# Reading an antibody interface, one design at a time

The starting design is an antibody Fv that sits across the helices of an alkyl sulfatase dimerisation domain-containing protein from Nitrospirota.

Target: MAPALWGLLLVPLWGKQMETEDNVIDELVREIAGLIHEYPKVLERRAADIHASGKDPELAQTLVKAADTMRDSGNLYLTWARHYASVAAGNTDATSDEDETEDFDV

Starting design: VH: QITLKESGPTLVKPTQTLTLTCSFSGFSLSNDNVGVGWIRQPPGKALEWLALIDAFNEKSHTTSLKTRLTISKDTSKNQVVLTMTNMDPVDTATYYCARLFRPPGASVPAFDIWGQGTTVTVSS VL: ELVLTQPPSVSAAPGQKVTISCSGSSSNPGSFDVSWYQQLPGTAPKLLIYDDNKRPSGIPDRFSGSKSGTSATLGITGLQTGDEADYYCGTDDIIDNRYVFGGGTELTVL

Predicted starting complex, target first:
């Protein structure tokens, strides 16, 4: 691939991201959400397999605790990821500030 | 002791805007594992989730009503407010607020504490 | 979009066991985790089960939850007349960032 073609291959994708970045960021956050949900379950399934074998009960217990930790950490990550997806879409406190102002009136 | 209580008008006319307030105590909407949501139930019908707000002021709304719903909070007053525009007789329901809580290690959160509900009638 | 389907009604005699199913839409099988809610007549819903099979403090162990394949199940043993209520499954659709309730199941104790 010539250097000029390398730049041309990236420019259409990069330009689309600049004009449709809300859709790209939202789609990435949805993919991240799915992985955060599934990864701890994979750890638990592996722990269950190890437990059933009887071969390494300490590893099985470690993986169960790791799954719990990965849920908590992953959900915190997802909370921030959704927040900044909203910021990137222009749904910052300018839109939410009207809601917050109305709260003070009630 | 954790409590939530709904307040607002019990009768609105068609096309009017409904504003409901959820006042809660025993927890703060400052932790990343809690949120407050609104759920409604028309007479004799199923629960319908409406909206949610979390500690980071991130909001979600049921898709079918997204353009009619606004949810907001005042963390210092322990209040969450739901506004629903263009009310119609089909929106007659009991409206609940409830805490959405994710225990440590839990896969998904659940509505663990509910208010008693407020019945809103939409009639001419 | 995720839909949770429940039978509209079930019935059993006092002392018996009953099960209530909750099925997710086939377009997204297998990775949702459910909570179960009890709504006694004229009252607000109450959480019975979260994370498929965990009981909050104060919920008796005759209420149980399980998951098999694409279905979640609420089990109630030692059925009492006071268990006569509507039962809802629910889940947080973490991918679409929304909460979903099933259509509810009316339990009659005969």
């Amino acid at each position: 691939m010539a250097p000029a073609l390398w730049g041309l291959l990236l420019v259409p994708l990069w330009g689309k991201q600049m004009e449709t970045e809300d859709n790209v960021i939202d789609e990435l956050v949805r993919e991240i959400a799915g992985l955060i949900h599934e990864y701890p379950k994979v750890l638990e399934r592996r722990a269950a397999d190890i437990h059933a074998s009887g071969k390494d009960p300490e590893l099985a217990q470690t993986l169960v605790k790791a799954a719990d930790t990965m849920r908590d950490s992953g959900n915190l990550y997802l909370t921030w990821a959704r927040h900044y997806a909203s910021v990137a879409a222009g749904n910052t406190d300018a839109t939410s500030d009207e809601d917050e102002t109305e709260d003070f009136d009630v | 002791q954790i409590t939530l209580k709904e307040s607002g008008p019990t009768l609105v006319k068609p096309t009017q805007t409904l504003t409901l307030t959820c006042s809660f105590s025993g927890f703060s909407l400052s932790n990343d594992n809690v949120g407050v949501g609104w759920i409604r139930q028309p007479p004799g019908k199923a629960l319908e989730w409406l909206a949610l707000i979390d500690a980071f002021n991130e909001k979600s709304h049921t898709t079918s009503l997204k353009t009619r719903l606004t949810i907001s909070k005042d963390t210092s007053k322990n209040q969450v407010v739901l506004t629903m525009t263009n009310m119609d007789p089909v929106d007659t329901a009991t409206y609940y607020c409830a805490r959405l809580f994710r225990p440590p290690g839990a896969s998904v959160p659940a509505f663990d504490i509910w208010g008693q509900g407020t019945t809103v009638t939409v009639s001419s | 979009e995720l839909v949770l389907t429940q039978p509209p009604s079930v019935s059993a005699a006092p002392g018996q066991k009953v099960t209530i199913s909750c099925s997710g839409s086939s377009s997204n099988p297998g990775s949702f985790d459910v909570s179960w809610y009890q709504q006694l007549p004229g009252t607000a819903p109450k959480l019975l089960i979260y994370d498929d099979n965990k009981r909050p403090s104060g919920i008796p162990d005759r209420f149980s939850g399980s998951k098999s394949g694409t279905s979640a199940t609420l089990g109630i043993t030692g059925l009492q007349t006071g268990d006569e209520a509507d039962y809802y499954c629910g889940t947080d659709d973490i991918i679409d960032n929304r909460y979903v309730f099933g259509g509810g199941t009316e339990l009659t104790v005969l």

Every structure and outcome here is a model's prediction, not a laboratory measurement. Numbering is sequential along each chain. Binder residues carry VH or VL, and unprefixed residues belong to the target.

VL covers the helical stretch from Arg30 to Lys41 and reaches Arg82, with salt bridges from VL Asp96 to Arg30 and from VL Asp33 to Lys41. VH lies along Arg71 to His83 and meets an acidic loop at Asp99. Each design is compared with the parent sequence, the best one so far.

## VH G105Y+S107Y

In CDR-H3, VH Gly105 makes a backbone hydrogen bond with Asp72, and VH Ser107 hydrogen-bonds to Arg71. The predicted effect of the two tyrosines on binding is strongly negative. The model finds no convincing placement for the antibody, probably because the loop lacks room for so much bulk.

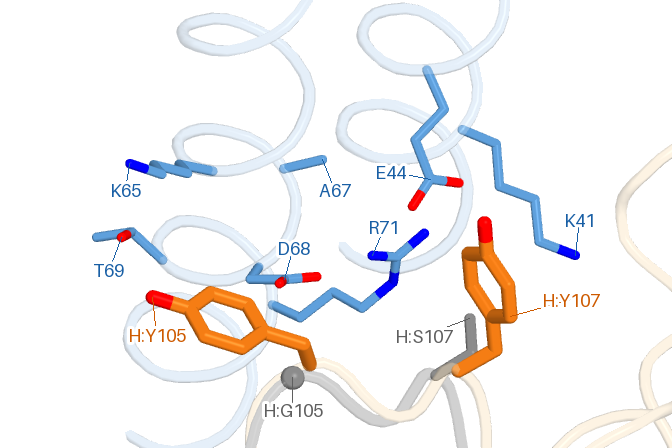
VH G105Y+S107Y laid onto the parent's pose near Lys41, Asp68 and Arg71, with old side chains gray, new ones orange and target residues blue. In every panel, a dashed line is a polar contact in that particular model; the description keeps to bonds found in a majority of the models.

## VH N57H+K59H

In CDR-H2, VH Asn57 grazes Asp93 and Ser96, while VH Lys59 forms a salt bridge with Asp99. Here the swaps keep predicted binding about steady. VH His57 rests against Ala94 and Thr95, the salt bridge disappears, and VH Glu58 moves from His83 to Arg82. Gains and losses may cancel, and the parent sequence stays.

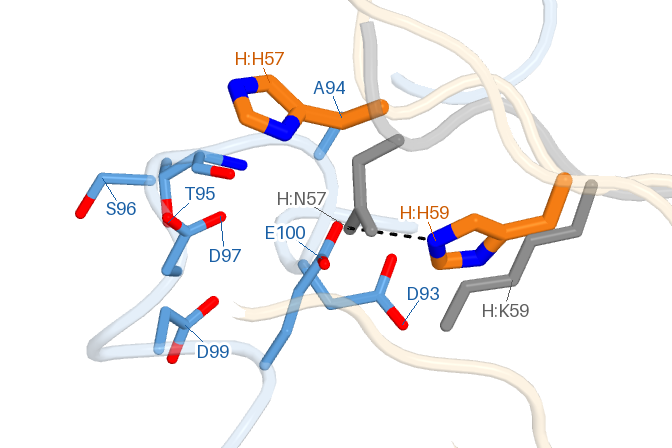
VH N57H+K59H beside the target's Asp93 to Glu100 region.

## VH R102L

VH Arg102, in CDR-H3, lies against Asn75. The leucine variant is expected to lose much of its affinity. No reliable pose emerges. That modest contact hardly explains so large a loss, though arginine's reach or charge may matter.

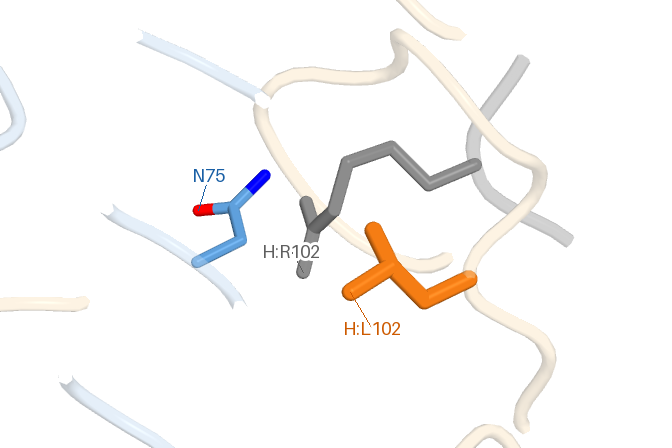
VH R102L beside Asn75.

## VH E58V+R102Y

VH Glu58 touches and hydrogen-bonds to His83, while VH Arg102 meets Asn75. The computed effect of this pair on binding is negative. The placement is again uncertain. Losing the arginine is a plausible cause, but the valine could contribute.

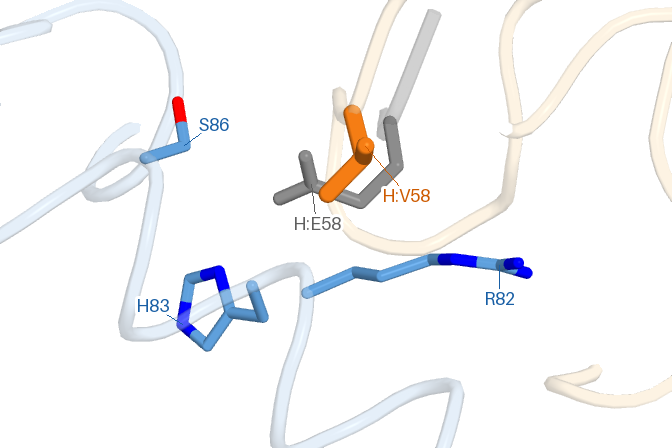
VH E58V near Arg82, His83 and Ser86.

## VH F56L + VL G30V

VH Phe56, in CDR-H2, presses against Thr79 and Trp80, while VL Gly30, in CDR-L1, has no lasting contact. Here the swaps raise predicted binding, and both enter the parent sequence.

VH Leu56 keeps both partners and adds His83. VL Val30 nestles against His37 and Glu38, and neighboring VL Ser31 gains a backbone hydrogen bond with Glu38. Leucine may follow the helix surface better than a rigid ring, and valine may fill empty space, but their contributions cannot be separated.

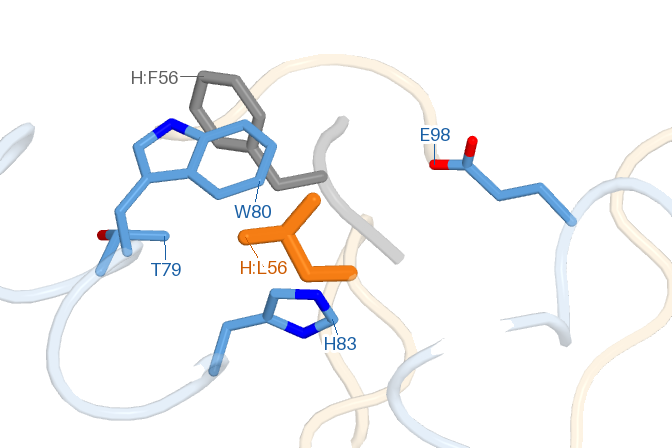
VH F56L among Thr79, Trp80 and His83.

## VH E58Q+R102Y

In this parent, VH Glu58 leans on His83 and VH Arg102 on Asn75. The variant is predicted to lose affinity. VH Gln58 touches Arg82 and hydrogen-bonds to the His83 backbone, but VH Tyr102 finds no stable partner. Every design lacking the arginine has suffered, which points to its loss as the likelier cause.

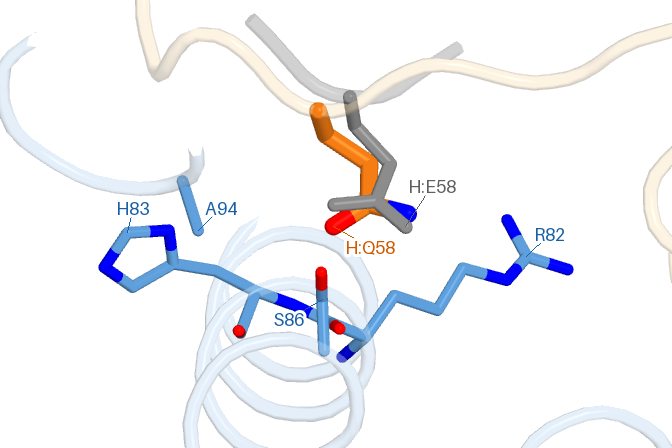
VH E58Q near Arg82, His83 and Ser86.

## VL I94V+I95L

In CDR-L3, VL Ile94 contacts His37 and Leu78 and makes a backbone hydrogen bond with Arg82, while VL Ile95 touches Ala33. The modelled effect on binding is positive, and both swaps carry forward.

VL Val94 trades Leu78 for Ala33 and keeps its other partners, VL Leu95 lies against Arg30, and VH Leu56 gains a backbone hydrogen bond with His83. Both positions remain hydrophobic, so the pair probably helps through shape.

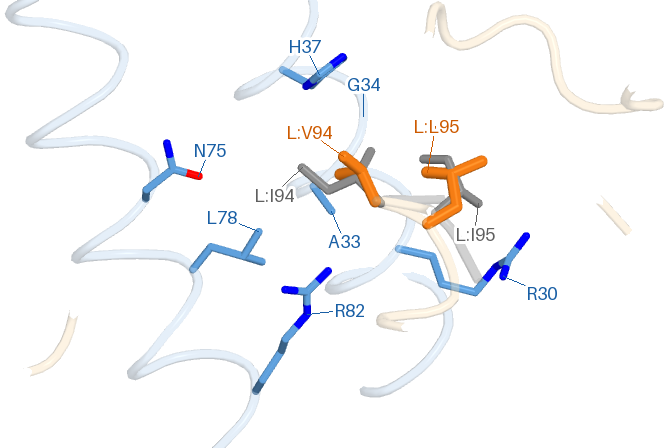
VL I94V+I95L near Arg30, Ala33, His37, Leu78 and Arg82.

## VH K59N+G105L

VH Lys59 now forms a salt bridge with Glu100, and VH Gly105 retains its backbone bond with Asp72. Here the swaps sharply lower predicted binding. The antibody has no clear placement. Leucine may crowd the helix where glycine lets the loop approach closely, although removing the lysine's charge could also hurt.

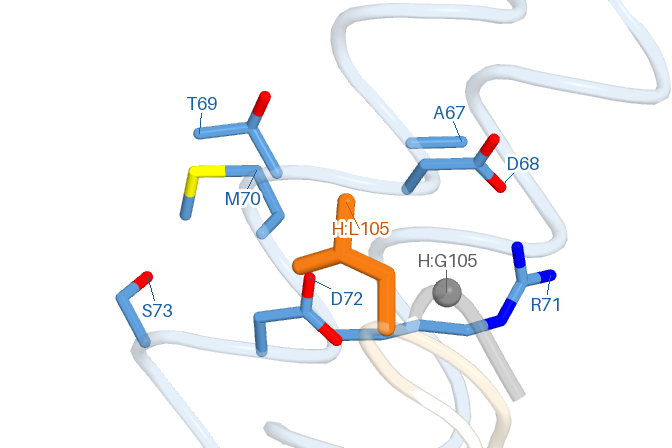
VH G105L laid onto the parent's pose near Asp68, Arg71 and Asp72.

## VH S107Y

VH Ser107 now only brushes His37, Lys41, Arg71 and Asn75. The tyrosine variant is expected to lose affinity. Yet its ring meets Lys41, Glu44 and Arg71, and it hydrogen-bonds to Glu44. Among the changes elsewhere, VH Glu58 loses a hydrogen bond to Ser86. The contacts do not clearly explain the loss, a reminder that touching more of the target need not help.

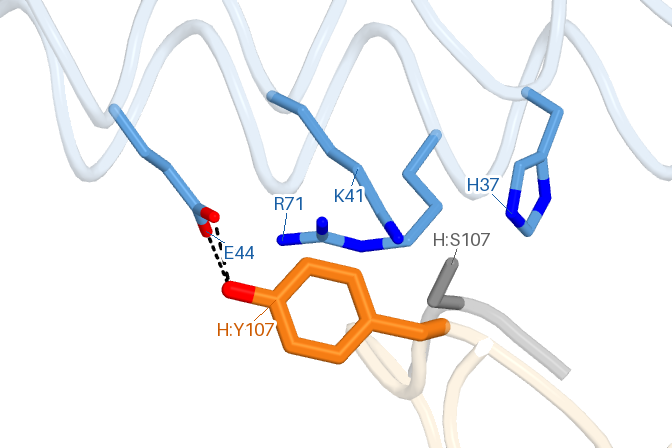
VH S107Y among His37, Lys41, Glu44 and Arg71.

## VH G105N + VL F32S

VH Gly105 has its backbone bond with Asp72, and VL Phe32, in CDR-L1, skims His37 and Lys41. The predicted effect on binding is strongly negative.

The antibody shifts, and VH Asn105 makes its backbone bond with Arg71 instead, while VL Ser32 only grazes His37. Salt bridges form from VH Arg102 to Asp72 and from VL Asp51 to Arg71, but VH Asp32 leaves Leu76, and VH Leu56 leaves Thr79 and Trp80. The new charge pairs apparently cannot replace that packing.

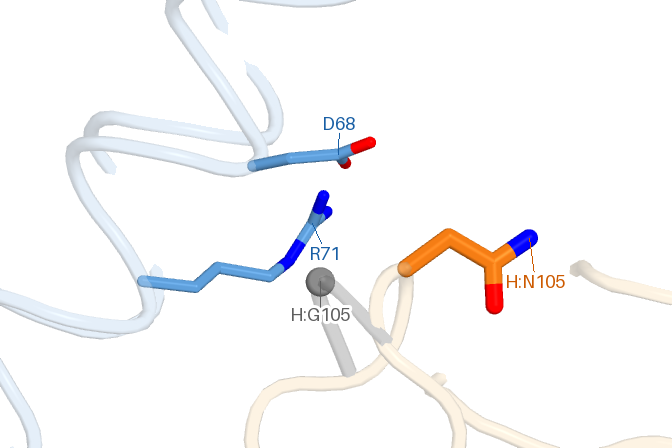
VH G105N near Asp68 and Arg71, with the parent laid onto the new pose.

## VH N57P+G105A

VH Asn57 rests on Ala94, and VH Gly105 bonds with Asp72. Here the swaps greatly lower computed binding. No dependable pose remains. Even a methyl group may be too much in place of this glycine, though proline could also distort CDR-H2.

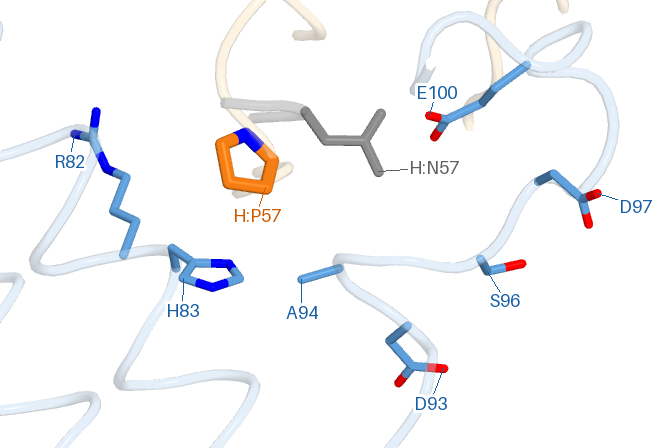
VH N57P near Asp93, Ala94 and Asp97.

## VH E58T

VH Glu58 now lies against Arg82 and hydrogen-bonds to Ser86. The threonine variant is predicted to gain affinity and becomes the parent sequence.

VH Thr58 keeps the Arg82 contact without the Ser86 bond, and VH Gly105 adds a backbone bond with Arg71. A short, neutral side chain may sit more comfortably near the acidic loop. The earlier valine and glutamine also removed the charge, but VH R102Y could have masked any benefit.

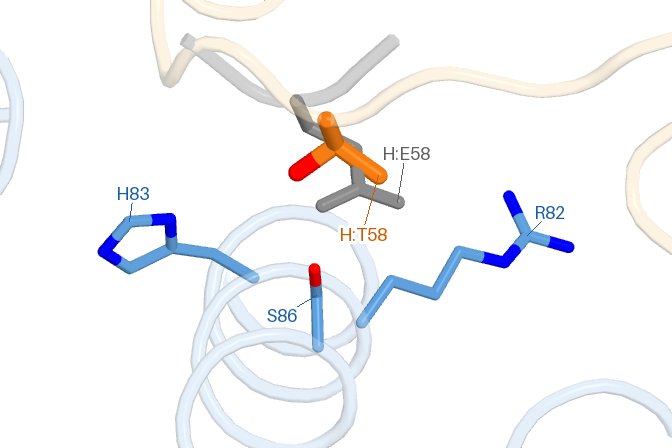
VH E58T beside Arg82, His83 and Ser86.

## VH D32L

VH Asp32, in CDR-H1, sits against Leu76. The predicted effect of leucine on binding is positive, and the swap is kept. VH Leu32 contacts both Leu76 and Phe104. Elsewhere, VH Asn57 meets Asp97 and VH Gly105 gives up its Arg71 bond. Burying a carboxylate beside nonpolar groups is costly, so leucine probably suits this patch better.

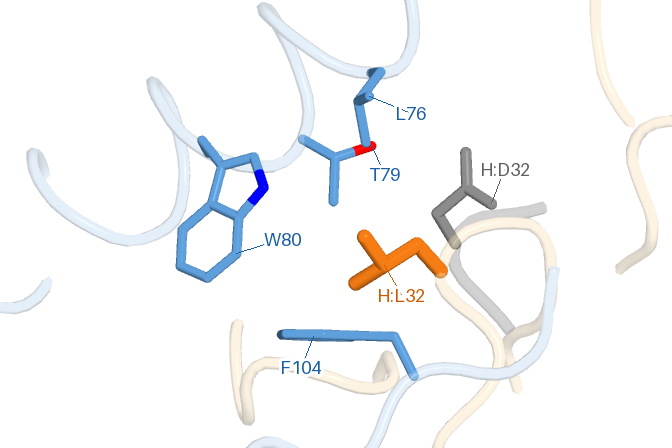
VH D32L among Leu76, Thr79, Trp80 and Phe104.

## VH N31H

VH Asn31, also in CDR-H1, touches the target's Asp105. Here histidine keeps modelled binding roughly steady and is not retained. The pose shifts, VH His31 has no regular partner, and VH Leu32 gains Thr79. The asparagine's contact therefore seems dispensable.

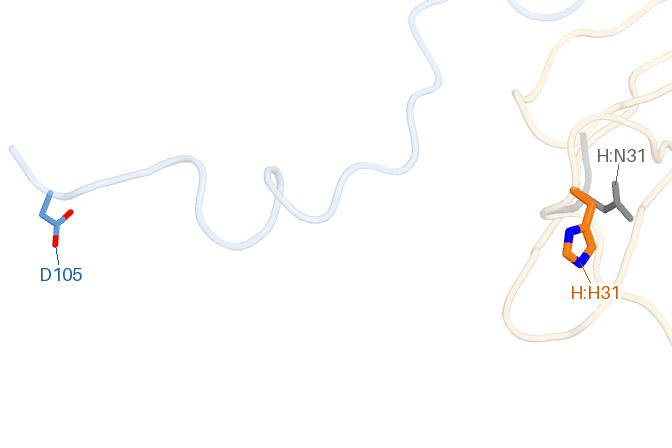
VH N31H beside the target's Asp105.

## VL L95D

VL Leu95 lies against Arg30. The aspartate variant is expected to lose affinity. VL Asp95 still touches Arg30 and adds a backbone hydrogen bond, but forms no salt bridge. VL Ser31 loses bonds to Glu38 and Lys41, although VH gains some contacts. With VL Asp96 already beside it, a second acid may offer less than leucine's nonpolar surface.

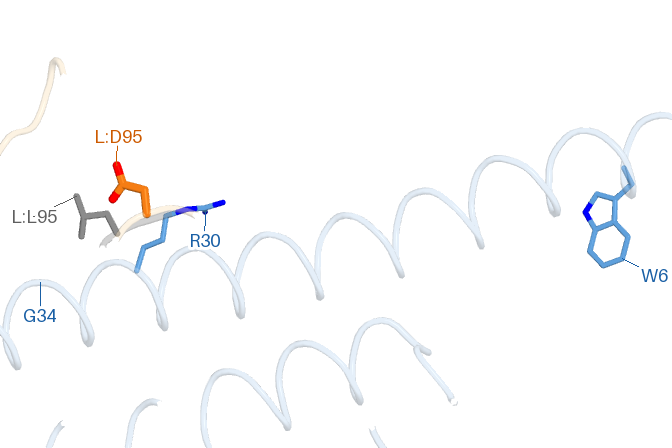
VL L95D near Trp6, Arg30 and Gly34.

## VH S28R

VH Ser28, in CDR-H1, makes no consistent contact. The computed effect of arginine on binding is about neutral, so the parent sequence stays. VH Arg28 also finds no partner, despite small contact changes nearby, which suggests this position lies outside the working interface.

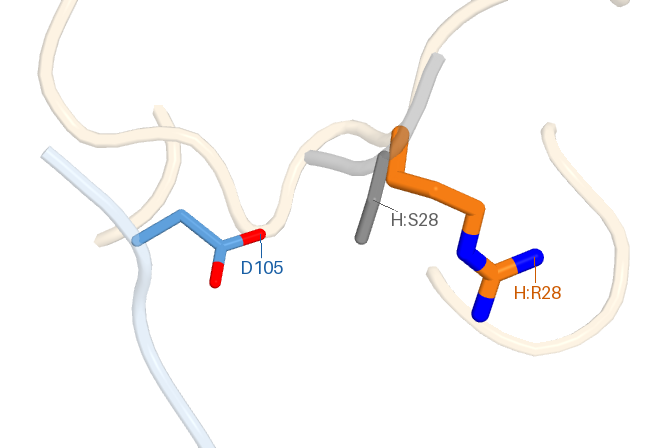
VH S28R with the target's Asp105.

## What the predictions favor

The best design carries VH D32L+F56L+E58T and VL G30V+I94V+I95L. It has a well-defined modelled interface and is predicted to bind far better than the start.

Final design: VH: QITLKESGPTLVKPTQTLTLTCSFSGFSLSNLNVGVGWIRQPPGKALEWLALIDALNTKSHTTSLKTRLTISKDTSKNQVVLTMTNMDPVDTATYYCARLFRPPGASVPAFDIWGQGTTVTVSS VL: ELVLTQPPSVSAAPGQKVTISCSGSSSNPVSFDVSWYQQLPGTAPKLLIYDDNKRPSGIPDRFSGSKSGTSATLGITGLQTGDEADYYCGTDDVLDNRYVFGGGTELTVL

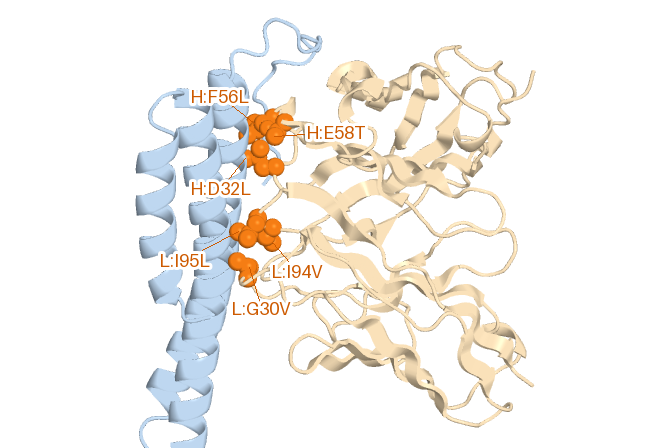
The whole final complex, with the target pale blue, the binder pale orange and side chains that differ from the start as orange spheres.

The predictions favor medium-sized aliphatic side chains on two patches. Leucines at VH 32 and VH 56 cover Leu76, Thr79, Trp80, His83 and Phe104, while VL Val30, VL Val94 and VL Leu95 fit along Arg30, Ala33 and His37. Of these swaps, only VH D32L is introduced alone.

Polar partners surround this packing. VL Asp96 and VL Asp33 pair with Arg30 and Lys41, VL Ser31 hydrogen-bonds to His37, Glu38 and Lys41, and VL Asn97 holds Arg82. VH Asn57 and the framework's VH Lys73 and VH Thr75 meet the acidic loop, and small, neutral threonine is preferred to glutamate at VH 58.

In CDR-H3, the predictions favor keeping VH Arg102, a small residue at VH 107 and VH Gly105, though the glycine is only ever replaced alongside another swap. They argue against adding bulk to that loop, placing acids at VH 32 or VL 95, and trading hydrophobic packing for extra polar contacts.